The target is a DUF1573 domain-containing protein from Cytophagia.

Target sequence: MKYFVAICFLCLLSCTNKQKEARNSTEESIPMELRPSVEKHPVMKFDQPSVYLGKITEGDSISYTFHFKNEGNLPLKILTVNASCGCTTPKWSKELVQPGKKGFIKVSFDSKGKEGKVQKTVTAYANTMPSDNMVAFKVEIERKK

Starting antibody Fv, numbered sequentially along each chain: VH: DVQLQESGPSLVKPSQTLSLTCSVTGDPNPDNARSWIRKFPGNRLEYMGYVLSEEFTNYNPSLKSRISITRDTSKNQYYLDLNSVTTEDTATYYCANGILSYWGQGTLVTVSA VL: DIVLTQSPATLSVTPGNSVSLSCRASQSVSNNLHWYQQKSHESPRLLIKYASRRASGIPSRFSGSGSGTDFTLSINSVETEDFGMYFCQQSYSDVPTFGGGTKLEIK

Co-folded model of the target and the binder:
Amino acid sequence: MKYFVAICFLCLLSCTNKQKEARNSTEESIPMELRPSVEKHPVMKFDQPSVYLGKITEGDSISYTFHFKNEGNLPLKILTVNASCGCTTPKWSKELVQPGKKGFIKVSFDSKGKEGKVQKTVTAYANTMPSDNMVAFKVEIERKK
Amino acid sequence: DVQLQESGPSLVKPSQTLSLTCSVTGDPNPDNARSWIRKFPGNRLEYMGYVLSEEFTNYNPSLKSRISITRDTSKNQYYLDLNSVTTEDTATYYCANGILSYWGQGTLVTVSA
Amino acid sequence: DIVLTQSPATLSVTPGNSVSLSCRASQSVSNNLHWYQQKSHESPRLLIKYASRRASGIPSRFSGSGSGTDFTLSINSVETEDFGMYFCQQSYSDVPTFGGGTKLEIK
Repeated sequence: MKYFVAICFLCLLSCTNKQKEARNSTEESIPMELRPSVEKHPVMKFDQPSVYLGKITEGDSISYTFHFKNEGNLPLKILTVNASCGCTTPKWSKELVQPGKKGFIKVSFDSKGKEGKVQKTVTAYANTMPSDNMVAFKVEIERKK
Repeated sequence: DVQLQESGPSLVKPSQTLSLTCSVTGDPNPDNARSWIRKFPGNRLEYMGYVLSEEFTNYNPSLKSRISITRDTSKNQYYLDLNSVTTEDTATYYCANGILSYWGQGTLVTVSA
Repeated sequence: DIVLTQSPATLSVTPGNSVSLSCRASQSVSNNLHWYQQKSHESPRLLIKYASRRASGIPSRFSGSGSGTDFTLSINSVETEDFGMYFCQQSYSDVPTFGGGTKLEIK
């Protein structure tokens, strides 16, 4: 039984309501109607949170779209998506994903200068509980002759 | 509201396998990544690895010949196996979620003859 | 291996004063740098993620800054509950690493 989780959830909104100076942060304020609670929160449920993309030739670019459904009872807002390297460029659903509706995270991977088996992660930061939602892909990069 | 709880032995003999279980409750997405971290005497933290799924694991290279992290999503549990332990593996072992925002309480494991 | 060097190793402060803790990476980690607090007999607690974003429930007196190789955790007006260990952690490489920690203690 951790009081910290419950107290931190309730205090988050009090601590973040005060307008702060610009800090070059990608974090956005969460409107009151989107603030999650134990009783009302979105759930980012991916069809395939981890996927093997197969083999490609070095120099190829490959894209994959992770589809998810909001299985919760609150609209889902993706605040940002972080990739583990600059070789991976994410795009994602920018509009609210209503309960029962689908959204996406699309990743584009550049294999130039790489070879062998590669595993990369992409983390979506959303108004979910917990706020972090990780997906991963593997690709095998064959050397170009 | 996510809770993680480690369980397993507190004393293991050298050369044996250290086996720990993490039980997870209150996570509405059971497919989230799961990590193991340890803290040595002297306050040094070491990331041991994570599991997303059976084929999507990542292990600290210093441990990769000895470590296995597996999960049973149907039980909301995941496991650490560390083979061939020595006294240098004495540490507090923590389970945590993928980006380490929720941690278990930790369990001290002593490796001693 | 990305080595994170934290300084100072120990920082003594009178409550009410402000402090800054340093974390330096051996190579760029972009903004993939996180800060944790660990008090005696407790688990680590995430304070700051991605260099500057406060985790859920963290008081506004905690802030983070930096990118690349040089990062700072600032605690404005230290409170008695803030004493303990502070660790930085990078998630840029496939295997995360932690800094050696800074002990914040009462002066």

All structures and binding effects described here are predicted by computation, and none has been measured.

The first candidate, heavy-chain L52Y + N97T, is predicted to impair binding, so the starting design remains the running best. Leu52 in CDR-H2 rests against the target's Met134 and Ala136, whereas Tyr52 meets Gln119 and Thr121 in a different binding pose. In CDR-H3, Asn97 grazes target Pro130, and Thr97 has no stable partner. The tyrosine may be too bulky for the leucine's site, but either mutation could be responsible.

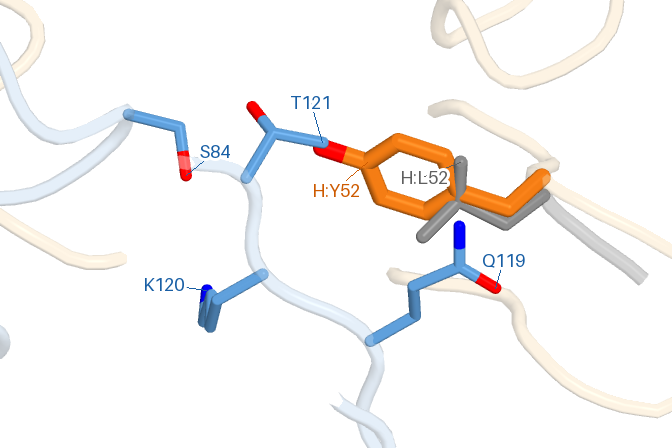
Heavy-chain L52Y near target Gln119 and Thr121, with the old binder laid onto the new pose, the old side chain gray, the new one orange and target residues blue. Here and below, any dashes link polar atoms that lie close in one sampled model; the description keeps to bonds found in a majority of the models.

With heavy-chain L100F, computed binding goes up, and this candidate becomes the running best. Neither leucine nor phenylalanine at this CDR-H3 position touches the target consistently. Elsewhere, heavy-chain Tyr50 gains contact with target Thr121 and light-chain Arg54 with Glu27, while heavy-chain Ile99 stops packing against Asp132. The ring may act indirectly by supporting the loop, though the contacts do not establish this.

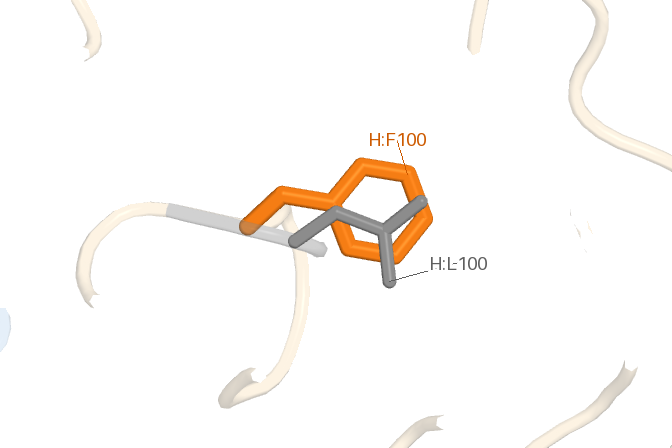
Heavy-chain L100F, with no target residue close enough to be drawn.

Light-chain R53F is predicted to stabilize the complex and is carried forward. Both side chains at this CDR-L2 position lie against target Tyr125. A flat, nonpolar ring plausibly suits that aromatic surface better than a flexible, charged arginine, which is costly to withdraw from water. The gain comes even though the heavy-chain Ile99 backbone loses a hydrogen bond to target Asp132, light-chain Lys49 loses one to Ser131, and light-chain Arg54 leaves Glu27.

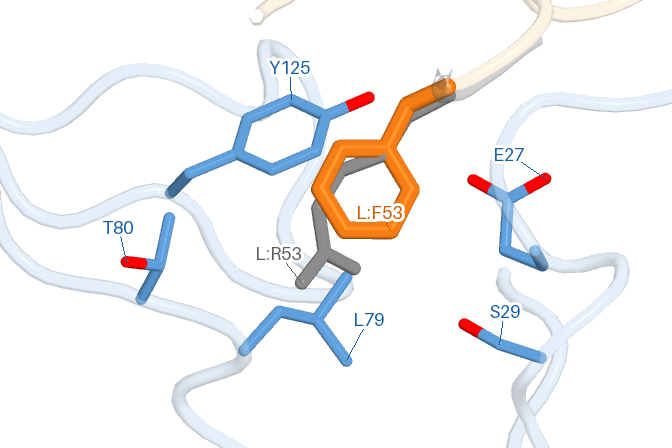
Light-chain R53F with target Leu79, Thr80 and Tyr125.

Heavy-chain D31E leaves computed binding about the same and is not kept. Aspartate and glutamate at this CDR-H1 position each form a salt bridge with target Lys45, whose flexible side chain can probably accommodate either length. Farther away, heavy-chain Ile99 loses contact with target Thr123.

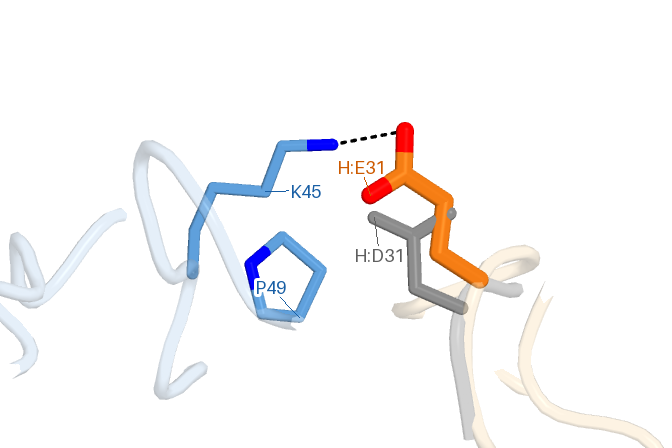
Heavy-chain D31E with target Lys45 and Pro49.

Heavy-chain F56L + light-chain A55G is inferior to the running best by the score. Phe56 in CDR-H2 spreads across the target's Ser50, Val51, Gln119, Ala136, Phe137 and Lys138. Leucine no longer reaches Val51 or Phe137, and heavy-chain Tyr50 loses its hydrogen bond to Gln119. In CDR-L2, glycine gives up the faint contact of Ala55 with target Ser25 and Thr26. Poorer filling of the Phe56 site is a likely cause, although the added flexibility of glycine could also contribute.

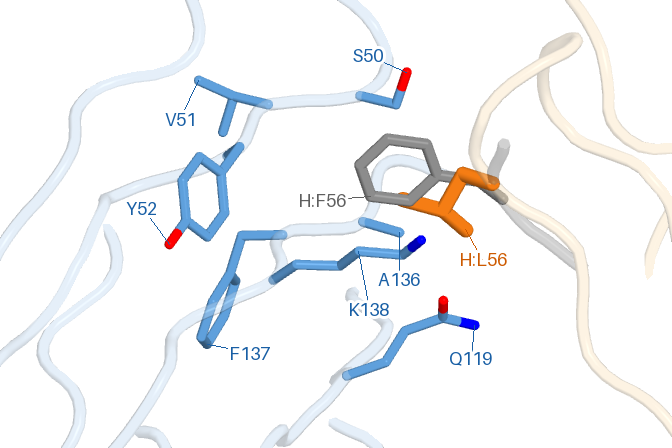
Heavy-chain F56L with target Ser50, Val51, Gln119, Ala136, Phe137 and Lys138.

Light-chain S30R makes no clear difference to predicted binding, and the running best stands. Ser30 in CDR-L1 has no lasting target contact, and the much longer arginine only brushes Gly86. Heavy-chain Asn97 gains packing with target Pro130 and light-chain Asn32 with Asn82, while heavy-chain Ile99 leaves Thr123. Position 30 appears too peripheral for the added charge to help.

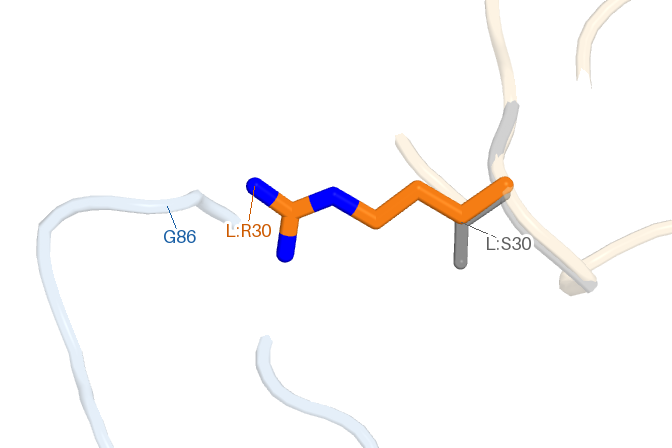
Light-chain S30R near target Gly86, with the old binder laid onto the new pose.

Heavy-chain N32G + light-chain A55E scores about level with the running best, and the pair is set aside. Glycine removes the weak contacts of Asn32, in CDR-H1, with target Pro130, Asp132 and Asn133. Glu55 reaches farther than alanine and hydrogen-bonds to target Tyr125 and Ser131, whose hydroxyls are natural partners for a carboxylate. Heavy-chain Ile99 regains its backbone bond to Asp132 but leaves Thr123. The mutations may offset each other, or both may matter little.

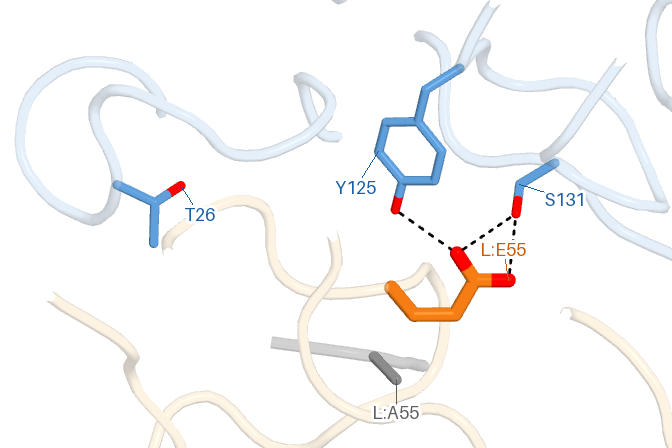
Light-chain A55E with target Thr26, Tyr125 and Ser131.

Computed binding goes down with heavy-chain P28L + F56Y. Pro28 in CDR-H1 sits against target His41, Val43 and Met129, and leucine loses Val43. Neighbouring heavy-chain Asn29 trades its hydrogen bond to the target's Met44 backbone for one to Asn133, suggesting that the loop rearranges without the rigid proline. Tyr56 retains most of the phenylalanine's packing and hydrogen-bonds to the backbone of target Val51, but the bond from heavy-chain Tyr50 to Gln119 disappears, as it does with Leu56. The loss cannot be assigned to either mutation alone.

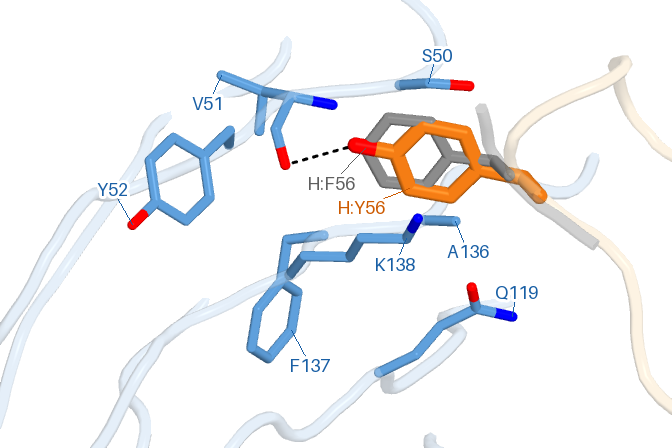
Heavy-chain F56Y with target Ser50, Val51, Gln119, Ala136, Phe137 and Lys138.

Heavy-chain N32R is predicted to destabilize the complex and is dropped. Where asparagine makes only glancing contact, arginine packs against target Pro130 and hydrogen-bonds to Asn133 and the Asp132 backbone. However, light-chain Lys49 loses a salt bridge with target Asp132, light-chain Asp94 loses a hydrogen bond to Ser84, and heavy-chain Tyr50 leaves Thr121. The large side chain seems to make its local contacts at the expense of the wider fit.

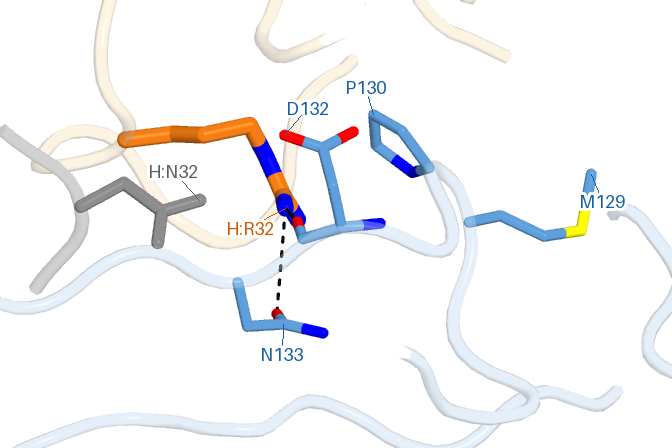
Heavy-chain N32R with target Met129, Pro130, Asp132 and Asn133.

Heavy-chain I99A + light-chain A55E is superior by the score and becomes the running best. Ile99 in CDR-H3 leans on target Thr123, whereas the smaller alanine settles against Asp132 and hydrogen-bonds to it through the backbone. Glu55 again bonds to target Tyr125 and Ser131. Heavy-chain Tyr50 gains a hydrogen bond to Thr121, while light-chain Lys49 loses its salt bridge with Asp132. Since A55E brings no net gain alongside N32G, trimming position 99 may be what lets CDR-H3 fit more closely, but neither mutation is tested alone.

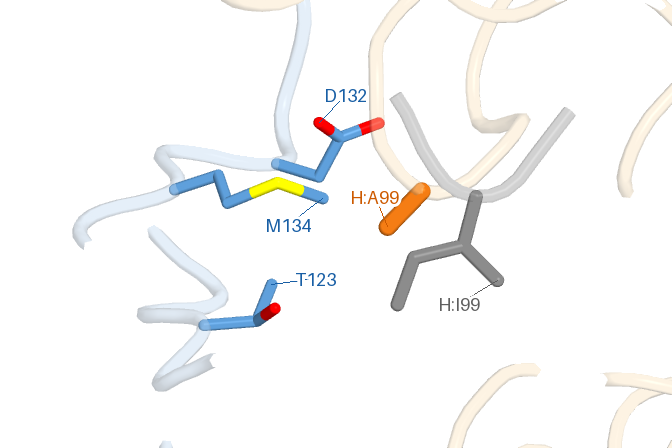
Heavy-chain I99A with target Thr123, Asp132 and Met134.

Changing heavy-chain Asn97 through N97D is predicted to impair binding. In the running best, this asparagine packs against target Pro130 and Asp132 and hydrogen-bonds to both the side chain and backbone of Asp132. Aspartate keeps only the Pro130 contact, and heavy-chain Ala99 and Ser101 lose their backbone bonds to Asp132, although the light-chain Lys49 salt bridge returns. Swapping an amide for a carboxylate removes a hydrogen-bond donor and brings like charges together, which probably disrupts the network.

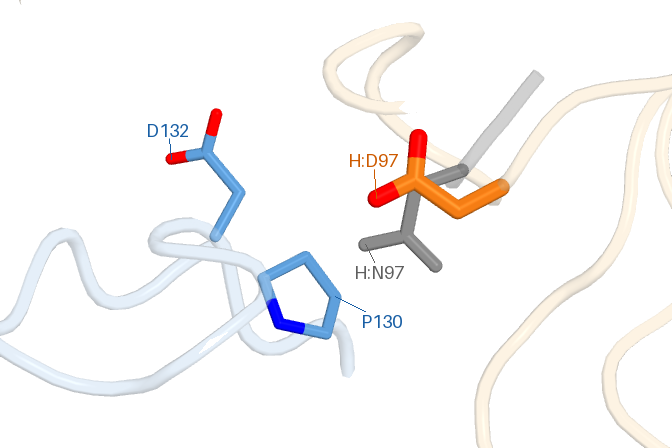
Heavy-chain N97D with target Pro130 and Asp132.

With heavy-chain S53T + S101K, computed binding falls sharply. Thr53 in CDR-H2 preserves the serine's hydrogen bond to target Ser50 and adds contact with Pro49. Ser101 in CDR-H3 bonds to target Asp132 through both its backbone and its hydroxyl, but lysine finds no stable partner despite its complementary charge. The pose shifts, and heavy-chain Tyr50 and Glu55 lose their bonds to Thr121 and Lys138, respectively. Lysine may be too long for this close fit, though a contribution from threonine cannot be excluded.

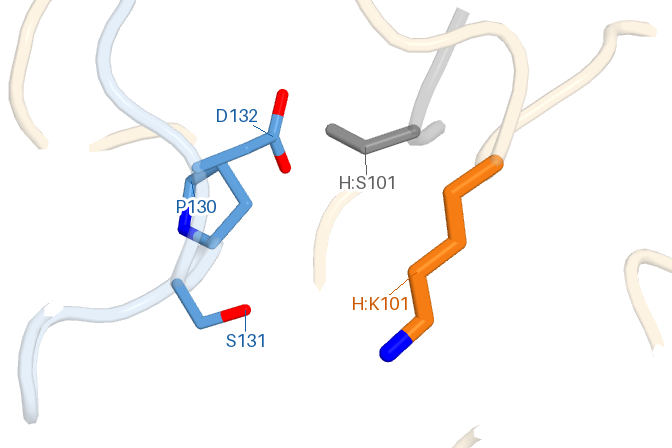
Heavy-chain S101K with target Pro130, Ser131 and Asp132.

Heavy-chain T57Q + A99N is far inferior by the score. In the running best, Thr57 in CDR-H2 bonds through its backbone to target Gln119, and Ala99 does likewise with Asp132. The candidate cannot be placed reliably on the target, so its new contacts are unknown. Asparagine might crowd the site where alanine fits, or glutamine might disturb CDR-H2.

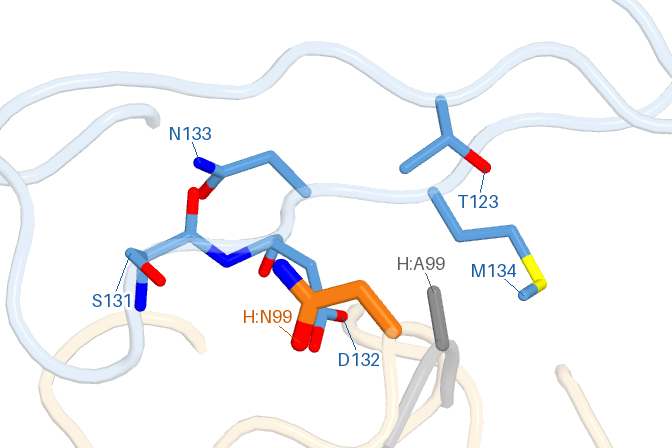
Heavy-chain A99N near target Thr123, Asp132 and Met134, with the variant laid onto the earlier design's pose.

Heavy-chain G98D is predicted to destabilize the complex severely. Gly98 in CDR-H3 lightly touches target Asp132 and Met134, while Asp98 ends up grazing Gln119 and Thr121 in a different pose. Glycine may supply needed space or a backbone shape that other residues adopt poorly, and another negative charge near Asp132 would probably add repulsion.

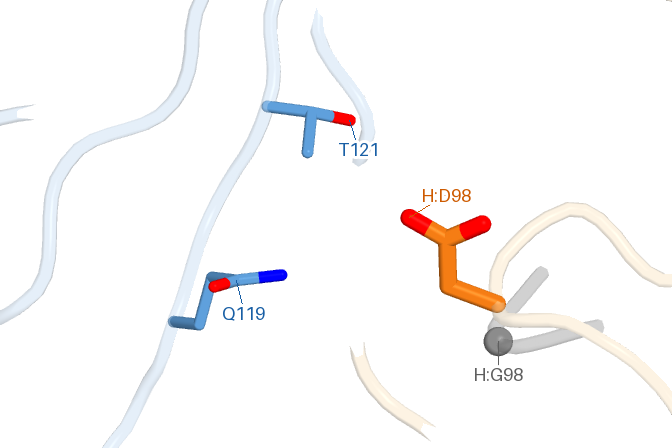
Heavy-chain G98D near target Gln119 and Thr121, with the old binder laid onto the new pose.

Light-chain K49M leaves predicted binding essentially unchanged and is not adopted. Lysine and methionine at this framework position both pack against target Tyr125, suggesting that the charge is dispensable here. Light-chain Tyr50, Phe53 and Glu55 lose their contacts with Tyr125, while heavy-chain Ala99 gains Thr123, heavy-chain Ser101 bonds to the Ser131 backbone, and light-chain Asn32 bonds to the Ala83 backbone. These gains and losses may roughly cancel.

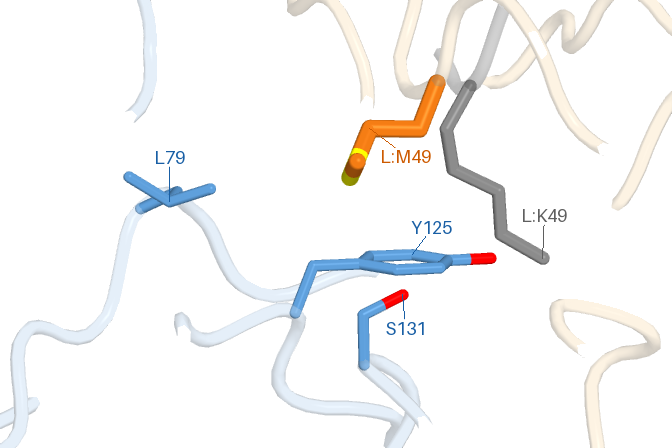
Light-chain K49M with target Leu79, Tyr125 and Ser131.

The best design overall carries heavy-chain I99A + L100F and light-chain R53F + A55E. It is far superior to the start by the score, and its interface is modelled with confidence.

Final sequence: VH: DVQLQESGPSLVKPSQTLSLTCSVTGDPNPDNARSWIRKFPGNRLEYMGYVLSEEFTNYNPSLKSRISITRDTSKNQYYLDLNSVTTEDTATYYCANGAFSYWGQGTLVTVSA VL: DIVLTQSPATLSVTPGNSVSLSCRASQSVSNNLHWYQQKSHESPRLLIKYASFRESGIPSRFSGSGSGTDFTLSINSVETEDFGMYFCQQSYSDVPTFGGGTKLEIK

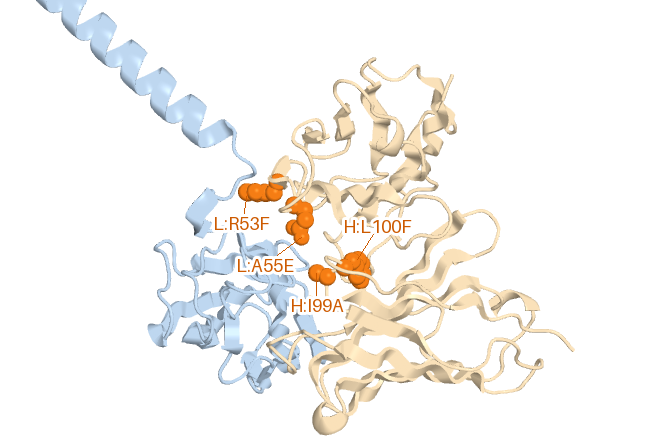
The whole final complex, with the target pale blue, the binder pale orange and side chains that differ from the start shown as orange spheres.

Around target Asp132, the predictions favor a compact, uncharged stretch of CDR-H3: an amide at heavy-chain 97, glycine at 98, alanine at 99 and a small hydroxyl at 101, supported by backbone hydrogen bonds. Phenylalanine is preferred to leucine at heavy-chain 100, apparently for an indirect reason. At target Tyr125, they favor an aromatic ring at light-chain 53, which in the final model also covers Leu79 and Thr80. Glutamate at light-chain 55 supplies hydrogen bonds there, though its separate benefit is unproven.

On the target strands containing Ser50, Gln119 and Ala136, the favored design keeps heavy-chain Leu52 and Phe56 for nonpolar packing and heavy-chain Tyr50 for hydrogen bonding. In CDR-H1, it keeps Pro28 against target His41 and Val43, and either acidic residue at position 31 pairs with Lys45.

The predictions argue against aspartate at heavy-chain 97 or 98 and arginine at heavy-chain 32. Less certainly, because the mutations come in pairs, they also disfavor larger side chains at heavy-chain 52, 99 and 101, and replacements for heavy-chain Pro28 or Phe56.